Mutations in a nanobody designed against a Pinctada imbricata DNA helicase

The target is a DNA 3'-5' helicase from Pinctada imbricata, possibly a single domain of it.

Target sequence: MTTVNMETGDIISQILSSFRLNITIKQEQKTIIDYILNKNDVFAVLTTGFGKSLLYTLIPKIQDKITGREHTALVISPLISLIKDQKDIMEKYGLSVLSTTDSKPADLRSDLSIVFATPEAATSTKWKVALQEKTNISLIVFDEAHCISSWGIDFRPEYRNMASIQSLFDVPNLAMTATSTEYI

Starting nanobody, numbered sequentially: QVQLQESGGGLVQAGGSLRLSCAASGNTISNYNVGWYRQAPGKERELVASILSIGITLYADSVKGRFTISRDNAKNTVYLQMNSLKPEDTAVYYCAARENISGEAVIWSKAAMDYWGQGTQVTVSS

Co-folded model of the target and the binder:
Amino acid sequence: MTTVNMETGDIISQILSSFRLNITIKQEQKTIIDYILNKNDVFAVLTTGFGKSLLYTLIPKIQDKITGREHTALVISPLISLIKDQKDIMEKYGLSVLSTTDSKPADLRSDLSIVFATPEAATSTKWKVALQEKTNISLIVFDEAHCISSWGIDFRPEYRNMASIQSLFDVPNLAMTATSTEYI
Amino acid sequence: QVQLQESGGGLVQAGGSLRLSCAASGNTISNYNVGWYRQAPGKERELVASILSIGITLYADSVKGRFTISRDNAKNTVYLQMNSLKPEDTAVYYCAARENISGEAVIWSKAAMDYWGQGTQVTVSS
Repeated sequence: MTTVNMETGDIISQILSSFRLNITIKQEQKTIIDYILNKNDVFAVLTTGFGKSLLYTLIPKIQDKITGREHTALVISPLISLIKDQKDIMEKYGLSVLSTTDSKPADLRSDLSIVFATPEAATSTKWKVALQEKTNISLIVFDEAHCISSWGIDFRPEYRNMASIQSLFDVPNLAMTATSTEYI
Repeated sequence: QVQLQESGGGLVQAGGSLRLSCAASGNTISNYNVGWYRQAPGKERELVASILSIGITLYADSVKGRFTISRDNAKNTVYLQMNSLKPEDTAVYYCAARENISGEAVIWSKAAMDYWGQGTQVTVSS
């Protein structure tokens, strides 16, 4: 009997089944996941309706499966309404989720799959210390990211000083912009 | 399937300018995400600038405002205009490319390039 190694695609299928999601990921989603799992930063320009949130939903759970330890994606988004909408969606998938918009640093736990943060919270000393002490951050995600200066794009004022949170964690960064522009 | 050839390197005084060219053959360069990288002796190769297939440009903080990447589709060539050059810009400069084949996503990672040029030396003297 041959030993069967678990491929990333098989891991993804198991996770989707555990979330009761009857979907097949896109090749582009798998490509981004593979880059991140190999510790590479990614910048992605994605069409509306691409399913960008599935990326930061899956990655921490894939990392959990590979390593046997819990992982957290830190998702930074510039608008409170976007954070609330995404948190509601992720909780419907059954994920353990916290948002800086409705919680305190003391509420952070190691079993969180996703922490949503405003840019302001992500640069706060209290939040940064608590994230380092209480969570296993393995990915930083910048949603609506066409403005982040570390990628050479003019950034939104809300994304100032992201270097301070980026420097605290030696983890891949995923920057995404979901666009309806003719660029794609 | 694409071949890349850099040119335009040389010796220049600090404060001067150079334009590097990355001429592509074998395929249309506009279908690729293209990056300029540099490597100084004893240092790791680093990304300097990139132009995505959809025209978005990205720059390293160390060159922002001084360097400009551009593409001329008619000549199948990507350029790096380097102004206000400093001695720390001294390096071998490489262009690299990866095809973007999706209509739904442009995916960029500085570490994931498939095709590389041979490099061109840039030396900035004080």

All structures and binding effects described here are computed rather than measured.

The first candidate mutates the nanobody at Tyr59→Trp, in CDR2, and Ser102→Leu, in CDR3. Tyr59 grazes target Trp151 and Gly152, while Ser102 packs against and hydrogen-bonds to target Glu28. As a variant of the starting design, it is predicted to be a much weaker binder. Trp59 makes no lasting contact and Leu102 only brushes Glu28. The lost hydrogen bond is a plausible cause, though the two mutations are not separated.

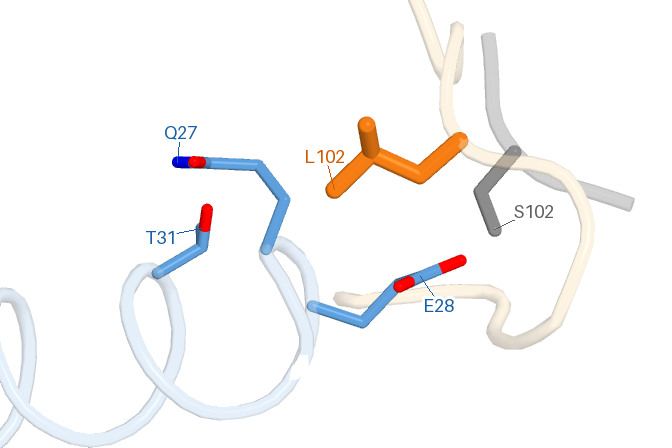
Ser102→Leu beside target Gln27, Glu28 and Thr31, with the old side chain gray, the new one orange and target residues blue. Dashes in these pictures mark polar contacts in a single prediction; a bond that most other predictions lack is treated as absent in the text.

Glu104→Thr replaces a CDR3 residue that forms a salt bridge with target Lys26, packs against Phe50 and hydrogen-bonds through its backbone to Thr47. According to the prediction, this variant binds about as well as the starting design, which is retained. Threonine gives up Lys26 and Phe50 but keeps the backbone bonds and adds a hydrogen bond to target Glu28, which may compensate.

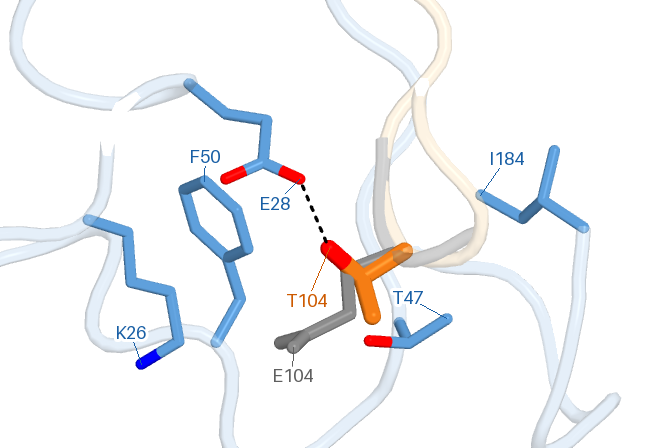
Glu104→Thr with target Lys26, Glu28, Thr47 and Phe50.

Thr57→Ser trims a CDR2 residue that lightly touches target Gly152 and Ile153. Predicted binding stays put, and the mutation is not kept. Serine has no steady contact, suggesting that this position contributes little.

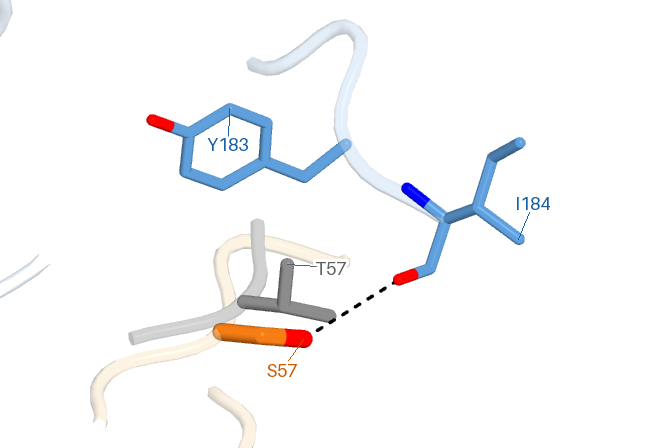
Thr57→Ser with target Tyr183 and Ile184.

In CDR3, Arg98 hydrogen-bonds to target Tyr35. With Arg98→Leu, computed binding comes out weaker than for the starting design. Leucine cannot make that bond and hardly reaches the tyrosine, and nanobody Ser109 also stops packing there. In this background, arginine may help seat the loop against the target helix.

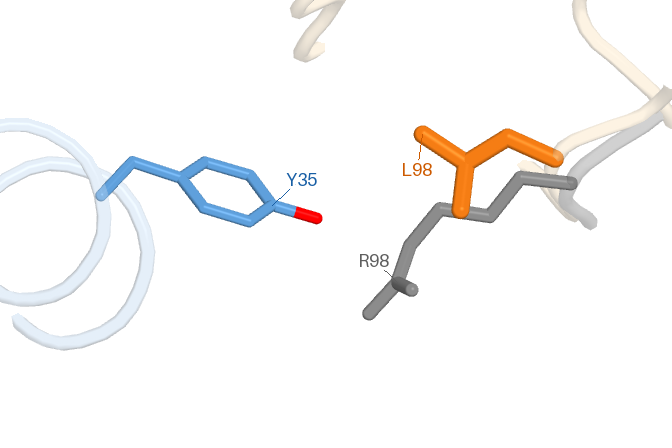
Arg98→Leu beside target Tyr35.

The next candidate pairs Gly103→Leu with Ser109→Tyr in CDR3. Gly103 skims target Thr47 and Ile184, while Ser109 rests on Tyr35 and hydrogen-bonds to the Asp41 backbone. This variant is a weaker predicted binder than the starting design. Leu103 gains a backbone bond to target Ile184, and Tyr109 packs against Tyr35, Asn40 and Val42. However, the Asp41 bond disappears and nanobody Ala112 leaves Tyr35, losses that may outweigh the added packing.

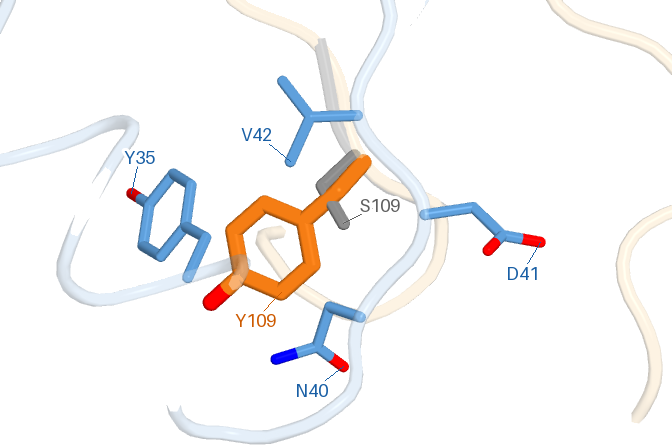
Ser109→Tyr among target Tyr35, Asn40, Asp41 and Val42.

Leu58→Gln alters a CDR2 residue lying against target Trp151 and Ile153, and Ser109→Met again replaces the serine bonded to Asp41. The variant is predicted to bind far worse than the starting design. It cannot be placed reliably, so its contacts are unknown. A polar group on a hydrophobic patch and the removal of the serine hydroxyl could each be costly.

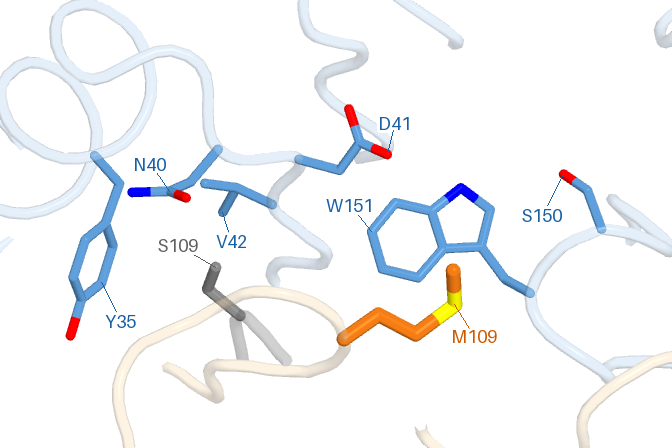
Ser109→Met, overlaid on the earlier pose, near target Tyr35, Asn40, Asp41 and Val42.

Ile56→Trp enlarges a CDR2 residue in light contact with target Val45 and Ile153, while Ala105→Tyr enlarges a CDR3 residue packed against Glu28 and Phe50. Predicted binding falls sharply, and no dependable complex emerges. Either ring may be too large for its site.

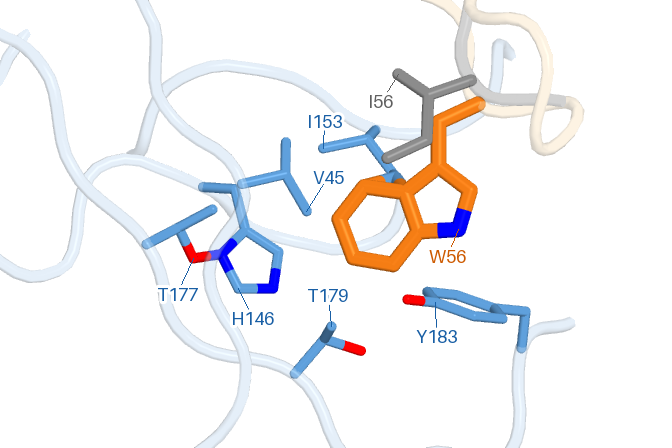
Ile56→Trp with target Val45, His146, Ile153 and Tyr183.

Leu52, in CDR2, packs against target Phe43, and Val106, in CDR3, pairs backbone to backbone with target Val45. With Leu52→Phe and Val106→Phe, computed binding comes out far weaker than for the starting design. The binding mode is uncertain, but crowding along this target strand is a reasonable explanation.

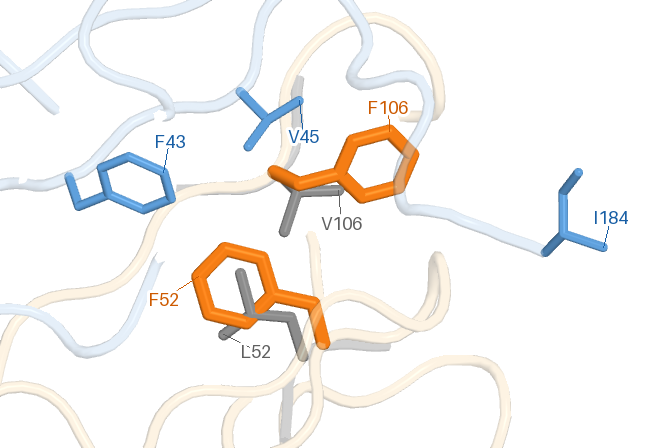
Val106→Phe and Leu52→Phe with target Phe43, Val45 and Ile184.

Ser30→Lys changes a CDR1 residue with no steady target contact, and Ala112→Val changes a CDR3 residue resting on target Tyr35. This candidate is a stronger predicted binder than the starting design and becomes the best design so far. Lys30 stays clear of the target, Val112 packs against Tyr35, and nanobody Glu104 adds packing against target Lys26. Valine may cover the tyrosine ring more fully, although an indirect contribution from the lysine cannot be excluded.

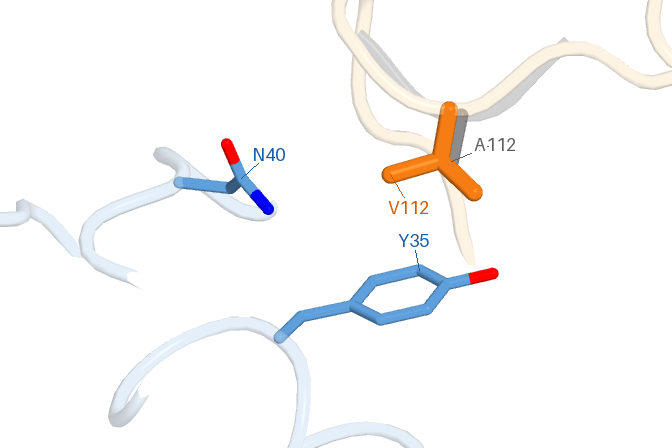
Ala112→Val with target Tyr35 and Asn40.

On this new background, Arg98→Leu is combined with Trp108→Phe. Arg98 still bonds to target Tyr35, while Trp108, in CDR3, both packs against target Phe43 and pairs with its backbone. According to the prediction, the variant binds better than the best design so far, and both mutations are carried forward. Leu98 only grazes Tyr35, and Phe108 keeps the backbone bond without the packing. These contacts do not explain the gain. Since Arg98→Leu alone was unfavorable earlier, its effect may depend on its neighbors, or Phe108 may outweigh its cost.

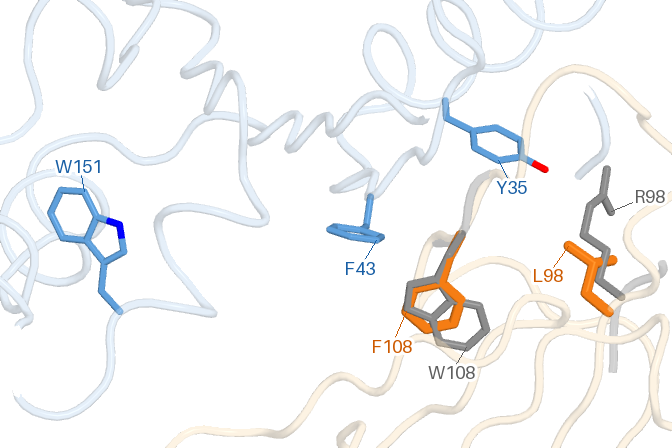
Trp108→Phe and Arg98→Leu with target Tyr35, Phe43 and Trp151.

Leu52→Phe is next tried alone, replacing the leucine against target Phe43. Predicted binding drops far below that of the best design so far, with no reliable placement. This mutation is therefore sufficient for a large loss, perhaps because a rigid ring cannot fit where leucine does.

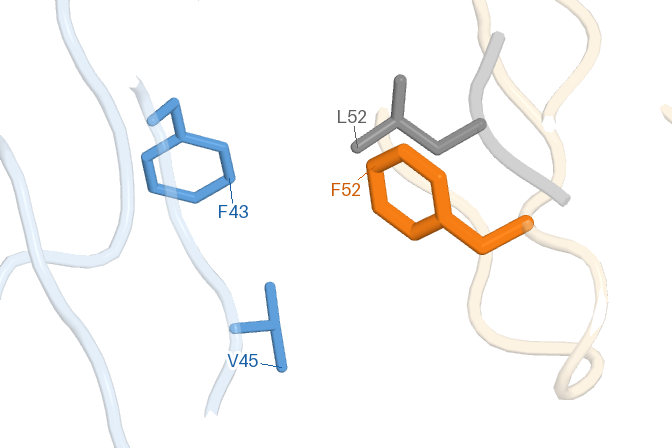
Leu52→Phe with target Phe43 and Val45.

Nanobody Ile56 now packs against target Phe43 and Val45, while Leu98 remains at the fringe of Tyr35. With Ile56→Leu and Leu98→Ile, computed binding comes out much weaker than for the best design so far, and the pose is unresolved. Both mutations preserve size and hydrophobicity, so branching probably matters at one or both positions.

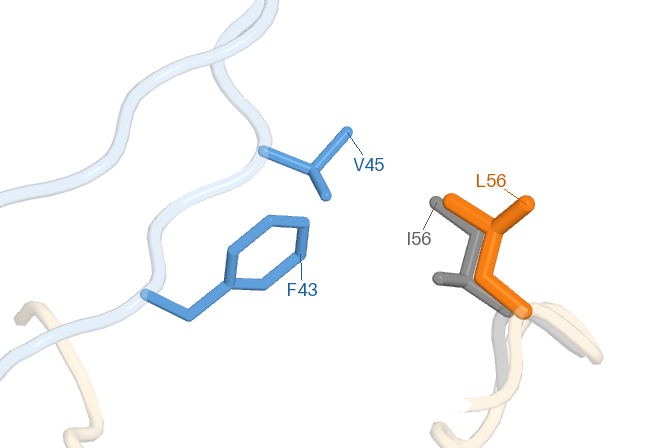
Ile56→Leu, overlaid on the earlier pose, with target Phe43 and Val45.

Val106→Leu lengthens the residue paired with target Val45. As a variant of the best design so far, it is predicted to be a far weaker binder. The backbone bond survives, so the contacts offer no direct explanation. Valine's compact, beta-branched side chain may suit the strand geometry better.

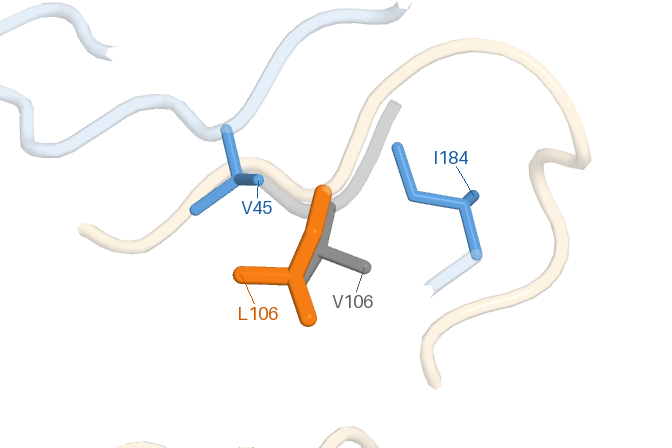
Val106→Leu with target Val45 and Ile184.

Gly103→Leu, at the edge of target Thr47 and Ile184, is next paired with Ser109→Gly, which removes the side chain that meets Tyr35 and Asp41. The variant is predicted to bind much worse than the best design so far and has no trustworthy pose. Every replacement of Ser109 has accompanied a loss, which suggests a role for its hydroxyl, but none was made alone.

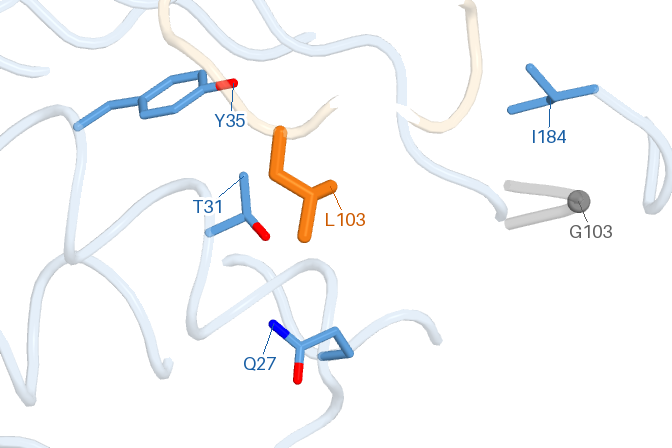
Gly103→Leu, overlaid on the earlier pose, with target Gln27, Thr31, Tyr35 and Ile184.

Glu104→Trp replaces the residue engaging target Lys26, Thr47 and Phe50, and Phe108→Met replaces the one paired with Phe43. Predicted binding goes down steeply, leaving no credible arrangement to inspect. Because threonine was tolerated at 104, tryptophan's bulk or the loss of the ring at 108 seems a likelier cause than the missing charge.

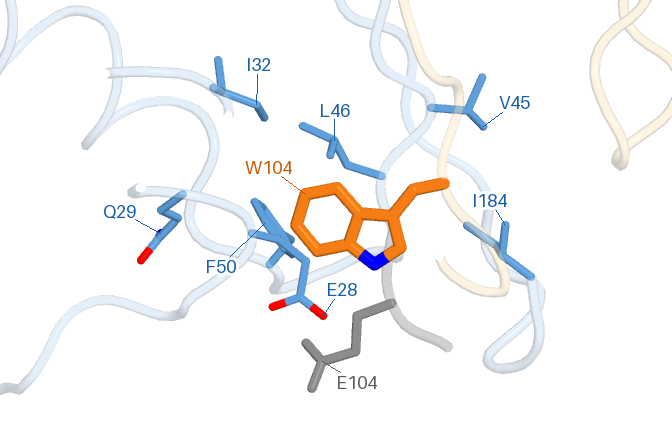
Glu104→Trp, overlaid on the earlier pose, near target Glu28, Ile32, Leu46 and Phe50.

Gly103 lies in slight contact with target Thr47 and Ile184. With Gly103→Ser, computed binding comes out stronger than for the best design so far, and the mutation is kept. Serine only brushes Thr47, so no new contact accounts for the gain. It may instead steady CDR3 by restricting a flexible backbone.

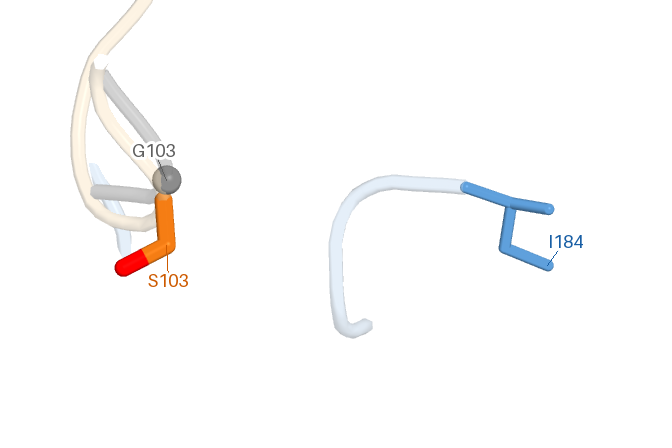
Gly103→Ser with target Ile184.

Ile54→Leu changes a CDR2 residue packed against target Val45, and Val106→Leu again changes that valine's backbone partner. This candidate is a weaker predicted binder than the best design so far and is set aside. Leu54 keeps Val45 and also reaches target Tyr183 and Ile184, while Leu106 retains the backbone bond. Leu106 is the likelier liability, given its earlier result alone, and the effect of Leu54 remains open.

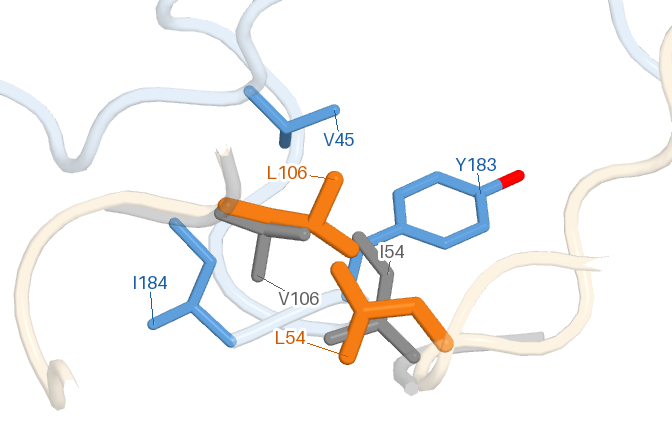
Val106→Leu and Ile54→Leu with target Val45, Tyr183 and Ile184.

The best design overall carries Ser30→Lys, Arg98→Leu, Gly103→Ser, Trp108→Phe and Ala112→Val. It is predicted to bind far better than the starting nanobody, with a confidently modelled interface.

Final sequence: QVQLQESGGGLVQAGGSLRLSCAASGNTIKNYNVGWYRQAPGKERELVASILSIGITLYADSVKGRFTISRDNAKNTVYLQMNSLKPEDTAVYYCAALENISSEAVIFSKAVMDYWGQGTQVTVSS

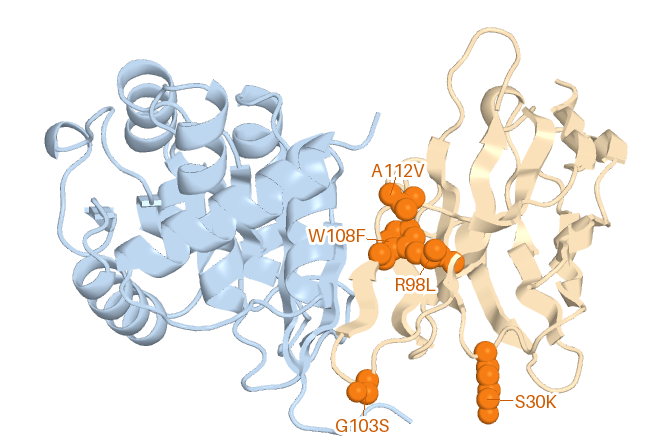
The final complex, with the target pale blue, the nanobody pale orange and the mutated side chains as orange spheres.

For this target, the predictions favor a CDR3 that runs along the helicase strand, with nanobody residues 104, 106 and 108 bonding through their backbones to target Thr47, Val45 and Phe43. Glutamate or threonine serves at 104, valine is preferred at 106, and phenylalanine accompanies the best results at 108. Nanobody Ile107 packs against the target helix from Glu28 to Tyr35, with Ala105 beside Glu28 and Phe50 and Val112 on Tyr35. Small hydroxyl side chains appear to suit 102 and 109, where they bond to target Glu28 and Asp41, and serine is favored over glycine at 103. In CDR2, aliphatic Leu52, Ile54, Ile56 and Leu58 cover target Phe43 and Val45. The clearest things to avoid are phenylalanine at 52 and leucine at 106. On the weaker evidence of paired mutations, the predictions also disfavor large rings at 56, 104 and 105, leucine at 103, and replacing Ile56, Ser102 or Ser109.